The target was an antibiotic biosynthesis monooxygenase from Neisseriales.

Target sequence: MAVTARPDHSVRYACSGPWPQSAQGIVMSVFIFATLQCKPECTAAVCVAMRDMQQASRQEAGCQQYQVLQPADQSDVLHVFEAYQDMAAVEAHRVAAHYLAYREWVADKLAAPVEVKLLQPLD

Starting binder sequence: GEEEEEELEEEELRFALAMGRIELEQFFEALERGDFEKAEEALRLAAIFFANYYRRRRERRRRQQQ

All structures and binding effects described here were computed, so each is a prediction rather than a measurement.

The first candidate carried R33E, at a position on binder helix 1 that made no stable contact with the target. The change seemed to do nothing to predicted binding, and the starting design remained the baseline. The glutamate also lay clear of the target, which probably explained why a charge reversal was tolerated.

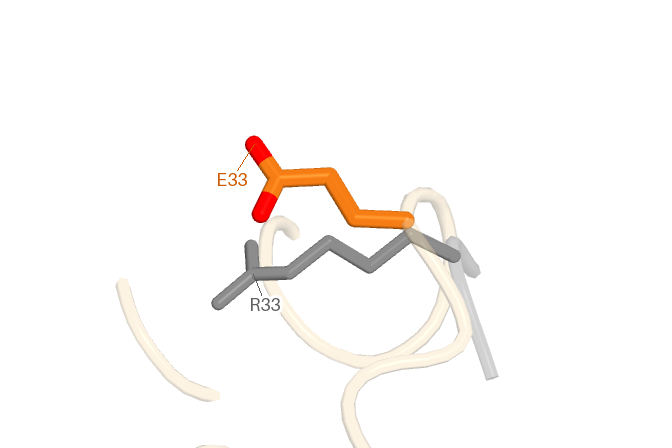
R33E is shown with no target residue near enough to draw, in the close-up scheme of gray for the old side chain, orange for the new and blue for the target. In every panel, a dashed line is a polar contact in that particular model; a bond that most other predictions lack is treated as absent in the text.

F49L replaced a phenylalanine on binder helix 2 that rested against target D52, A56 and H98. The predicted verdict was a large loss, and the substitution was rejected. The candidate could not be placed reliably on the target. Leucine is hydrophobic too, so the site probably needed the size or flat face of the ring.

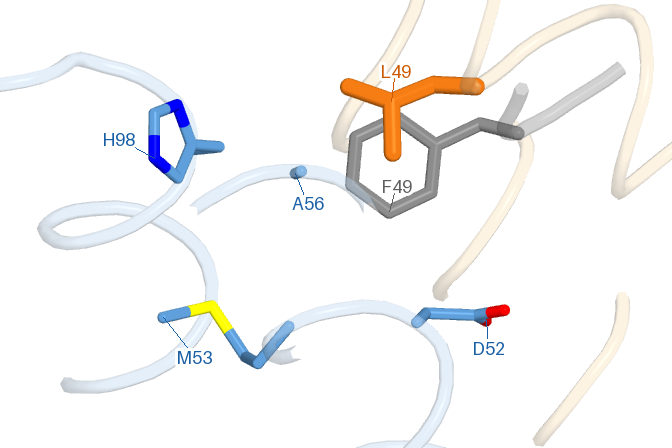
F49L is shown with target D52, M53, A56 and H98.

L45F altered a helix 2 leucine that touched target A56, Q59 and H98. Per the model, it probably enhanced recognition of the target, and it joined the baseline. The ring kept those contacts and reached target E60. The added packing may have outweighed the loss of a hydrogen bond from binder R44 to the backbone of target Q59.

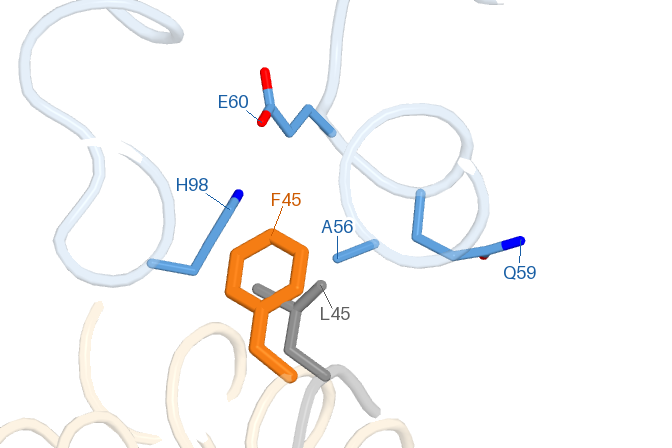
L45F is shown with target A56, Q59, E60 and H98.

In E11L/M19I/R56V, three binder residues changed. E11 had lain against target W105 and formed a salt bridge with K109, M19 had touched target H98, A101 and Y102, and R56 had paired with target D52. Judged against the baseline, the candidate had greatly diminished predicted binding and was dropped. No dependable pose emerged. Removing two salt bridges while replacing a flexible methionine with a branched residue offered several possible causes.

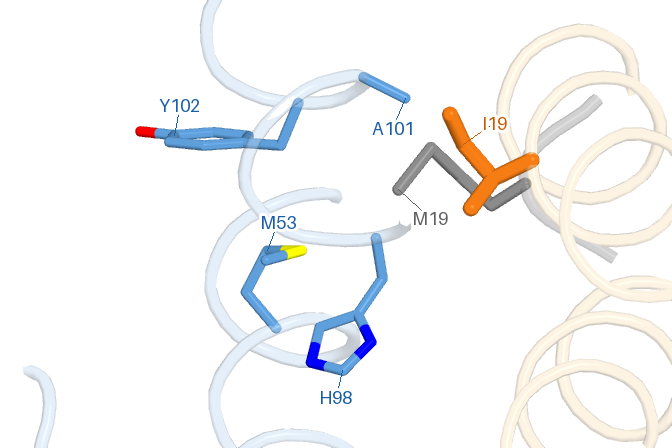
M19I is overlaid on the earlier pose, with target M53, H98, A101 and Y102.

A16Y/M19Q/F45Y changed binder A16, which grazed target D52, along with M19 beside target H98, A101 and Y102 and F45 beside target A56, Q59, E60 and H98. The set appeared highly detrimental to modeled binding and was discarded. Its placement was uncertain. Crowding at position 16 or polar groups at the other two positions could have been responsible.

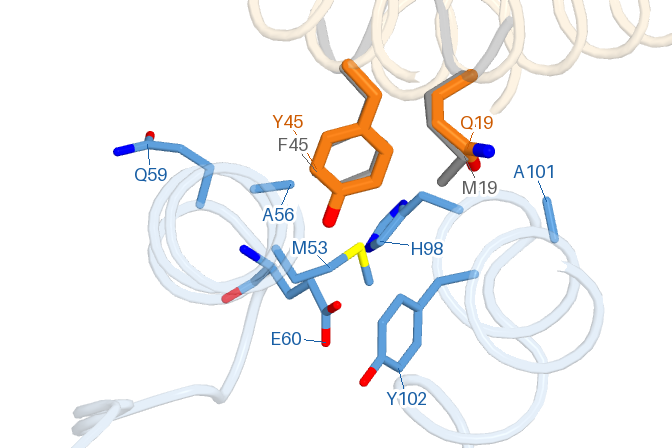
F45Y and M19Q are overlaid on the earlier pose, with target M53, A56, Q59, E60, H98, A101 and Y102.

E11V/M19H/N52K again replaced binder E11, the partner of target W105 and K109, and M19, next to target H98. It also replaced binder N52, which hydrogen-bonded to target D52 and Q55. These changes seemed to hurt predicted binding badly and were not kept. The model found no convincing arrangement, and the effects of the three substitutions could not be separated.

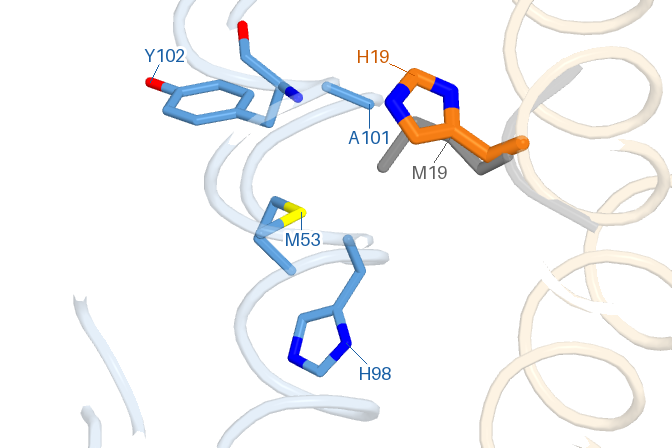
M19H is overlaid on the earlier pose, with target M53, H98, A101 and Y102.

E12L replaced a helix 1 glutamate that leaned on target V48. The computed verdict was neutral, so the baseline stood. Leucine touched target A45 as well as V48. It was a reasonable chemical match for these nonpolar residues, but the extra contact brought no clear advantage.

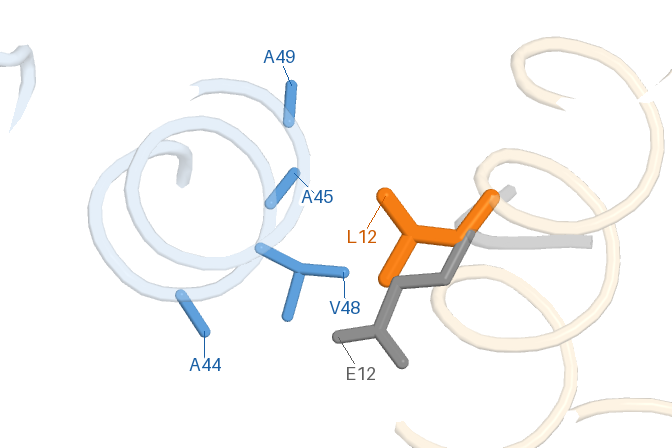
E12L is shown with target A44, A45, V48 and A49.

F45I exchanged the binder ring that lay against target A56, Q59, E60 and H98. According to the model, recognition probably improved, and I45 entered the baseline. Isoleucine gave up E60 but kept the other contacts. Binder E41 and R44 gained hydrogen bonds to the target backbone at A61 and Q59, respectively, and binder E12 reached target A45, while binder L8 and F15 lost some packing. Since both phenylalanine and isoleucine outranked leucine, shape and the seating of the helices probably mattered more than size.

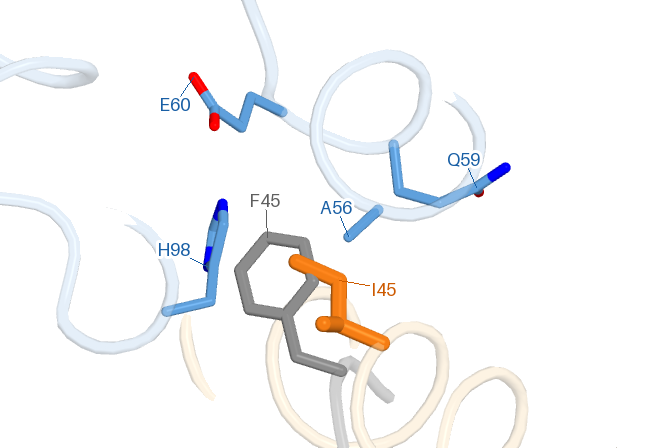
F45I is shown with target A56, Q59, E60 and H98.

A16I/Q26R/R44A changed binder A16, at the fringe of target D52; Q26, against target A97; and R44, hydrogen-bonded to the side chain and backbone of target Q59. Relative to the baseline, predicted binding fell sharply, and the candidate was set aside. I16 packed against D52, but R26 and A44 only brushed their partners. Binder M19 lost target A101 and Y102, and binder F15 traded target A49 for A101. The lost hydrogen bonds and shifted packing were both plausible causes.

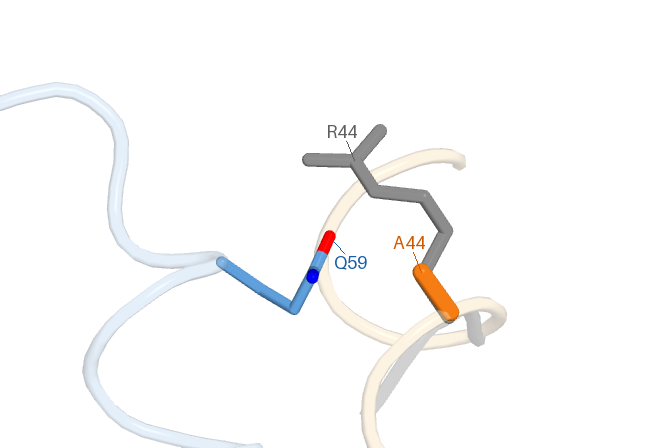
R44A is shown with target Q59.

E11A shortened the binder glutamate that met target W105 and K109. It appeared detrimental to predicted binding, so E11 stayed. Alanine made no lasting contact, although binder F15 regained target D52. The glutamate probably contributed both packing against the tryptophan and a charge complementary to the lysine.

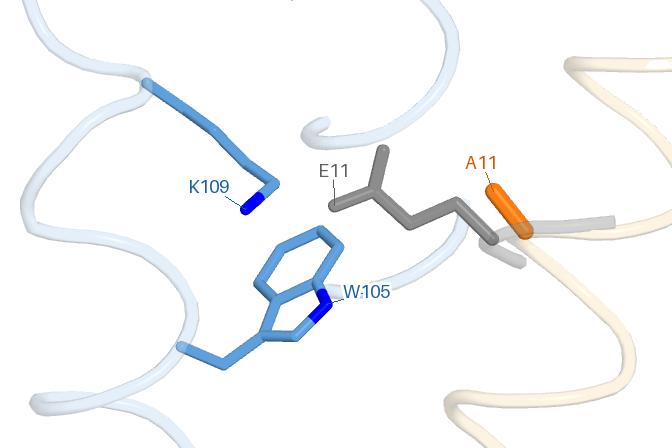
E11A is shown with target W105 and K109.

A18I enlarged a helix 1 residue that had no persistent target contact. The change seemed to make little difference in the prediction and was not adopted. Isoleucine also stayed off the target, so its added bulk presumably had little to offer, though binder F15 picked up target D52.

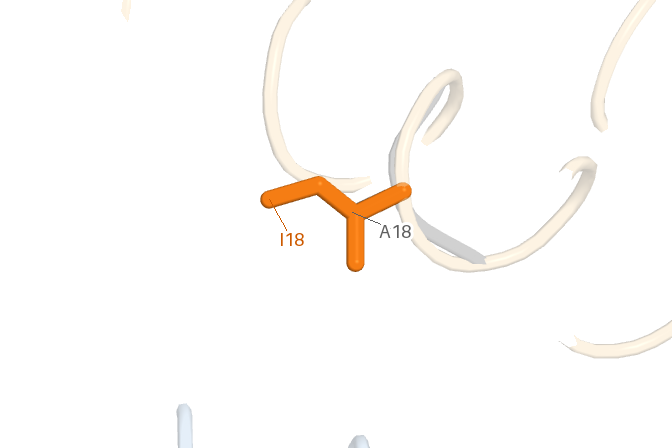
A18I is shown with no target residue near enough to draw.

R56F replaced the helix 2 arginine that touched target V48 and formed a salt bridge with D52. The modeled verdict was a large loss, and arginine was retained. Phenylalanine preserved the V48 contact but could not pair with the aspartate. The missing charge, perhaps compounded by a rigid ring beside an acidic group, was the likely cause.

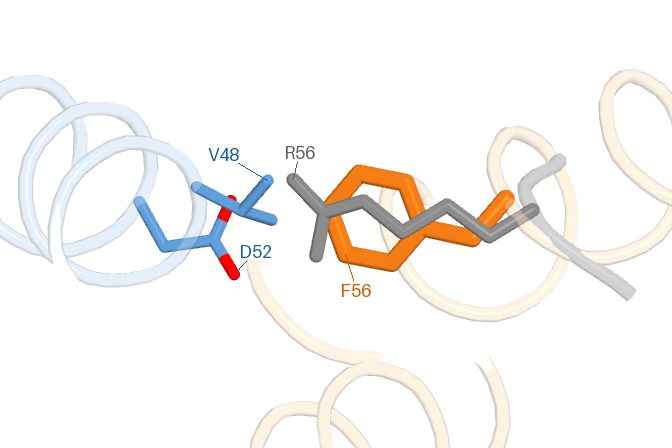
R56F is shown with target V48 and D52.

E23S shortened a helix 1 glutamate that packed against target H98 and hydrogen-bonded to its side chain and backbone. Per the model, recognition probably remained intact, and the baseline was unchanged. Serine scarcely reached H98, while binder F49 gained a contact with target M53. The hydrogen bonds may have been worth little, or the new packing may have offset their loss.

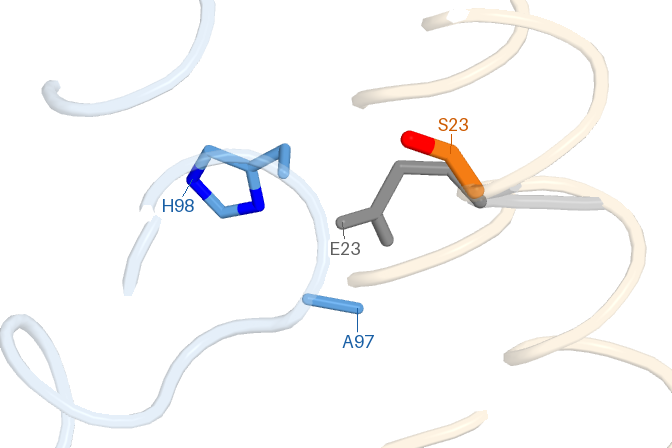
E23S is shown with target A97 and H98.

E12A/M19K/R56G changed binder E12, against target A45 and V48; M19, against target H98, A101 and Y102; and R56, against target V48 and D52. Compared with the baseline, it showed diminished predicted binding and was rejected. A12 kept its neighbors and added target W105, while G56 lost contact. K19 abandoned the methionine's packing for a salt bridge with D52. Binder L8 reached target C42, and binder F15 moved from target A49 to A101. The new salt bridge may have only partly repaid the losses.

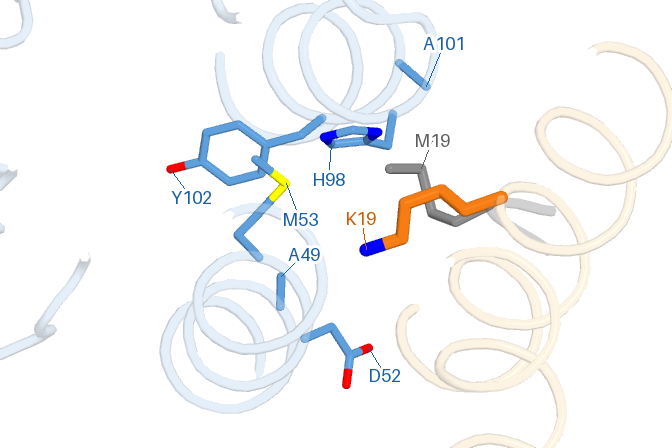
M19K is shown with target A49, D52, M53, H98, A101 and Y102.

E12R/M19F/F49Q replaced binder E12 beside target A45 and V48, M19 beside target H98, A101 and Y102, and F49 beside target D52, A56 and H98. The combination appeared severely detrimental to computed binding and was dropped. It yielded no trustworthy pose. Removal of the F49 ring was a plausible cause, given F49L, although the other substitutions could have contributed.

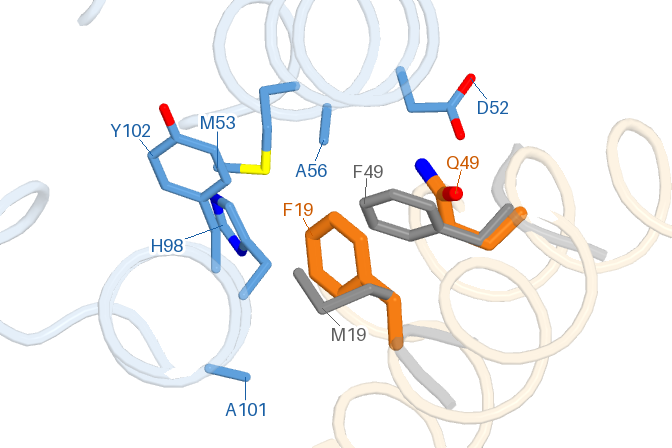
M19F and F49Q are overlaid on the earlier pose, with target D52, M53, A56, H98, A101 and Y102.

L8V/E9L/E12L altered the start of binder helix 1, where L8 skimmed target E41 and A45, E9 made no stable contact, and E12 touched target A45 and V48. The changes seemed to help predicted binding, and all three entered the baseline. V8 packed against A45, L9 stayed off the target, and L12 added target W105 to its contacts. Binder F15 regained target D52, while binder R56 lost target V48. Better nonpolar packing was a likely explanation, but E12L alone had been neutral on an earlier baseline, and no single substitution could be credited.

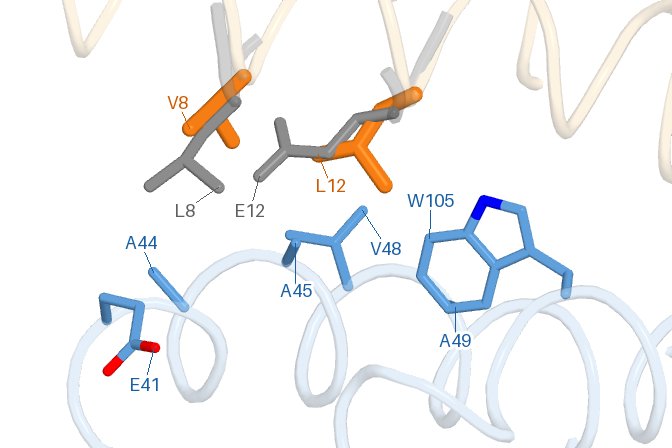
E12L and L8V are shown with target E41, A44, A45, V48, A49 and W105.

E41Q neutralized a helix 2 glutamate that touched target E60 and hydrogen-bonded to the backbone of A61. The predicted verdict was neutral, and E41 stayed. Glutamine kept both interactions and added target Q59, suggesting that hydrogen bonding here did not require a charge.

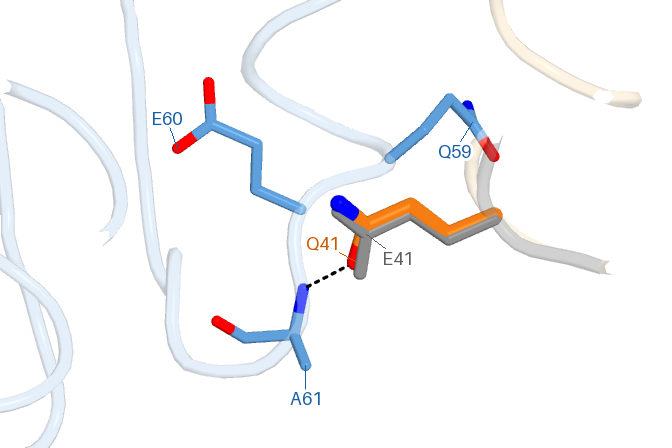
E41Q is shown with target Q59, E60 and A61.

N52L replaced the helix 2 asparagine that hydrogen-bonded to target D52 and Q55. In the model, it probably impaired recognition, and it was not kept. Leucine still touched D52, but both hydrogen bonds disappeared, as did packing between binder V8 and target A45. Despite its similar size, leucine presumably left these polar target groups without a partner.

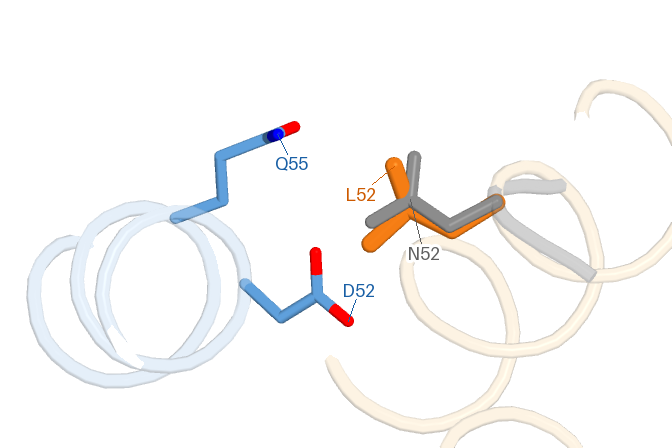
N52L is shown with target D52 and Q55.

E23K reversed the charge of the binder glutamate that packed against and hydrogen-bonded to target H98. Judged against the baseline, it conferred diminished predicted binding and was rejected. Lysine kept the packing and the side-chain hydrogen bond but lost the backbone one. Because serine had been tolerated without either bond, the likelier problem was a long, positively charged side chain beside the histidine.

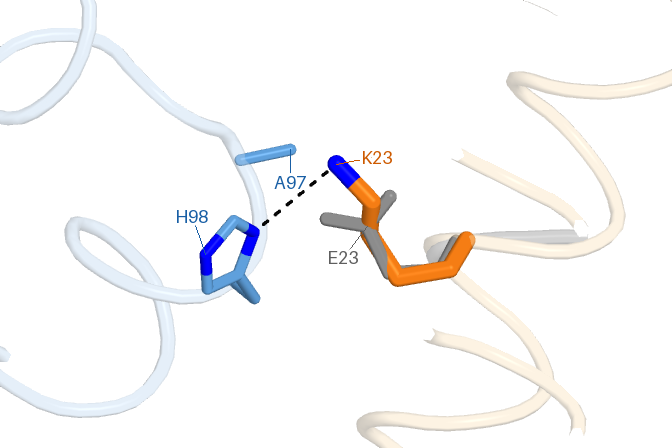
E23K is shown with target A97 and H98.

The best design carried L8V/E9L/E12L/L45I. It ranked far above the starting design in predicted binding, and its interface was modeled with confidence.

Final binder sequence: GEEEEEEVLEELLRFALAMGRIELEQFFEALERGDFEKAEEALRIAAIFFANYYRRRRERRRRQQQ

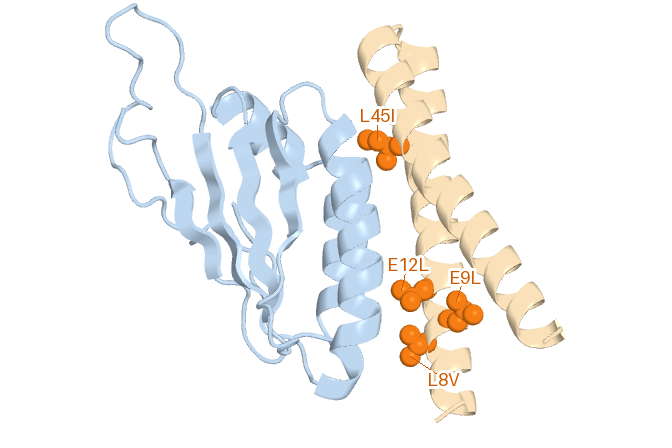
The final complex is shown with the target in pale blue, the binder in pale orange and the side chains that differ from the start as orange spheres.

For this target, the predictions favored a hydrophobic center flanked by matched polar groups. The center called for an aromatic ring at binder position 49 and isoleucine, ahead of phenylalanine and leucine, at 45, both against target A56 and H98. Binder F15 and M19 packed near target Y102, although F15 was never varied and M19 changed only in combinations, all unfavorable. The nonpolar set V8/L9/L12 was favored as a group, with V8 and L12 covering target A45, V48 and W105.

Around this center, the model preferred binder E11 for target W105 and K109, binder N52 for target D52 and Q55, and binder R56 for target D52. Binder R44 hydrogen-bonded to target Q59 but was never tested alone. Binder positions 18 and 33 tolerated the substitutions tried, 41 accepted glutamine, and 23 accepted serine. The changes to avoid, on these predictions, were removing the ring at 49, placing lysine at 23, and putting nonpolar side chains at 11, 52 or 56.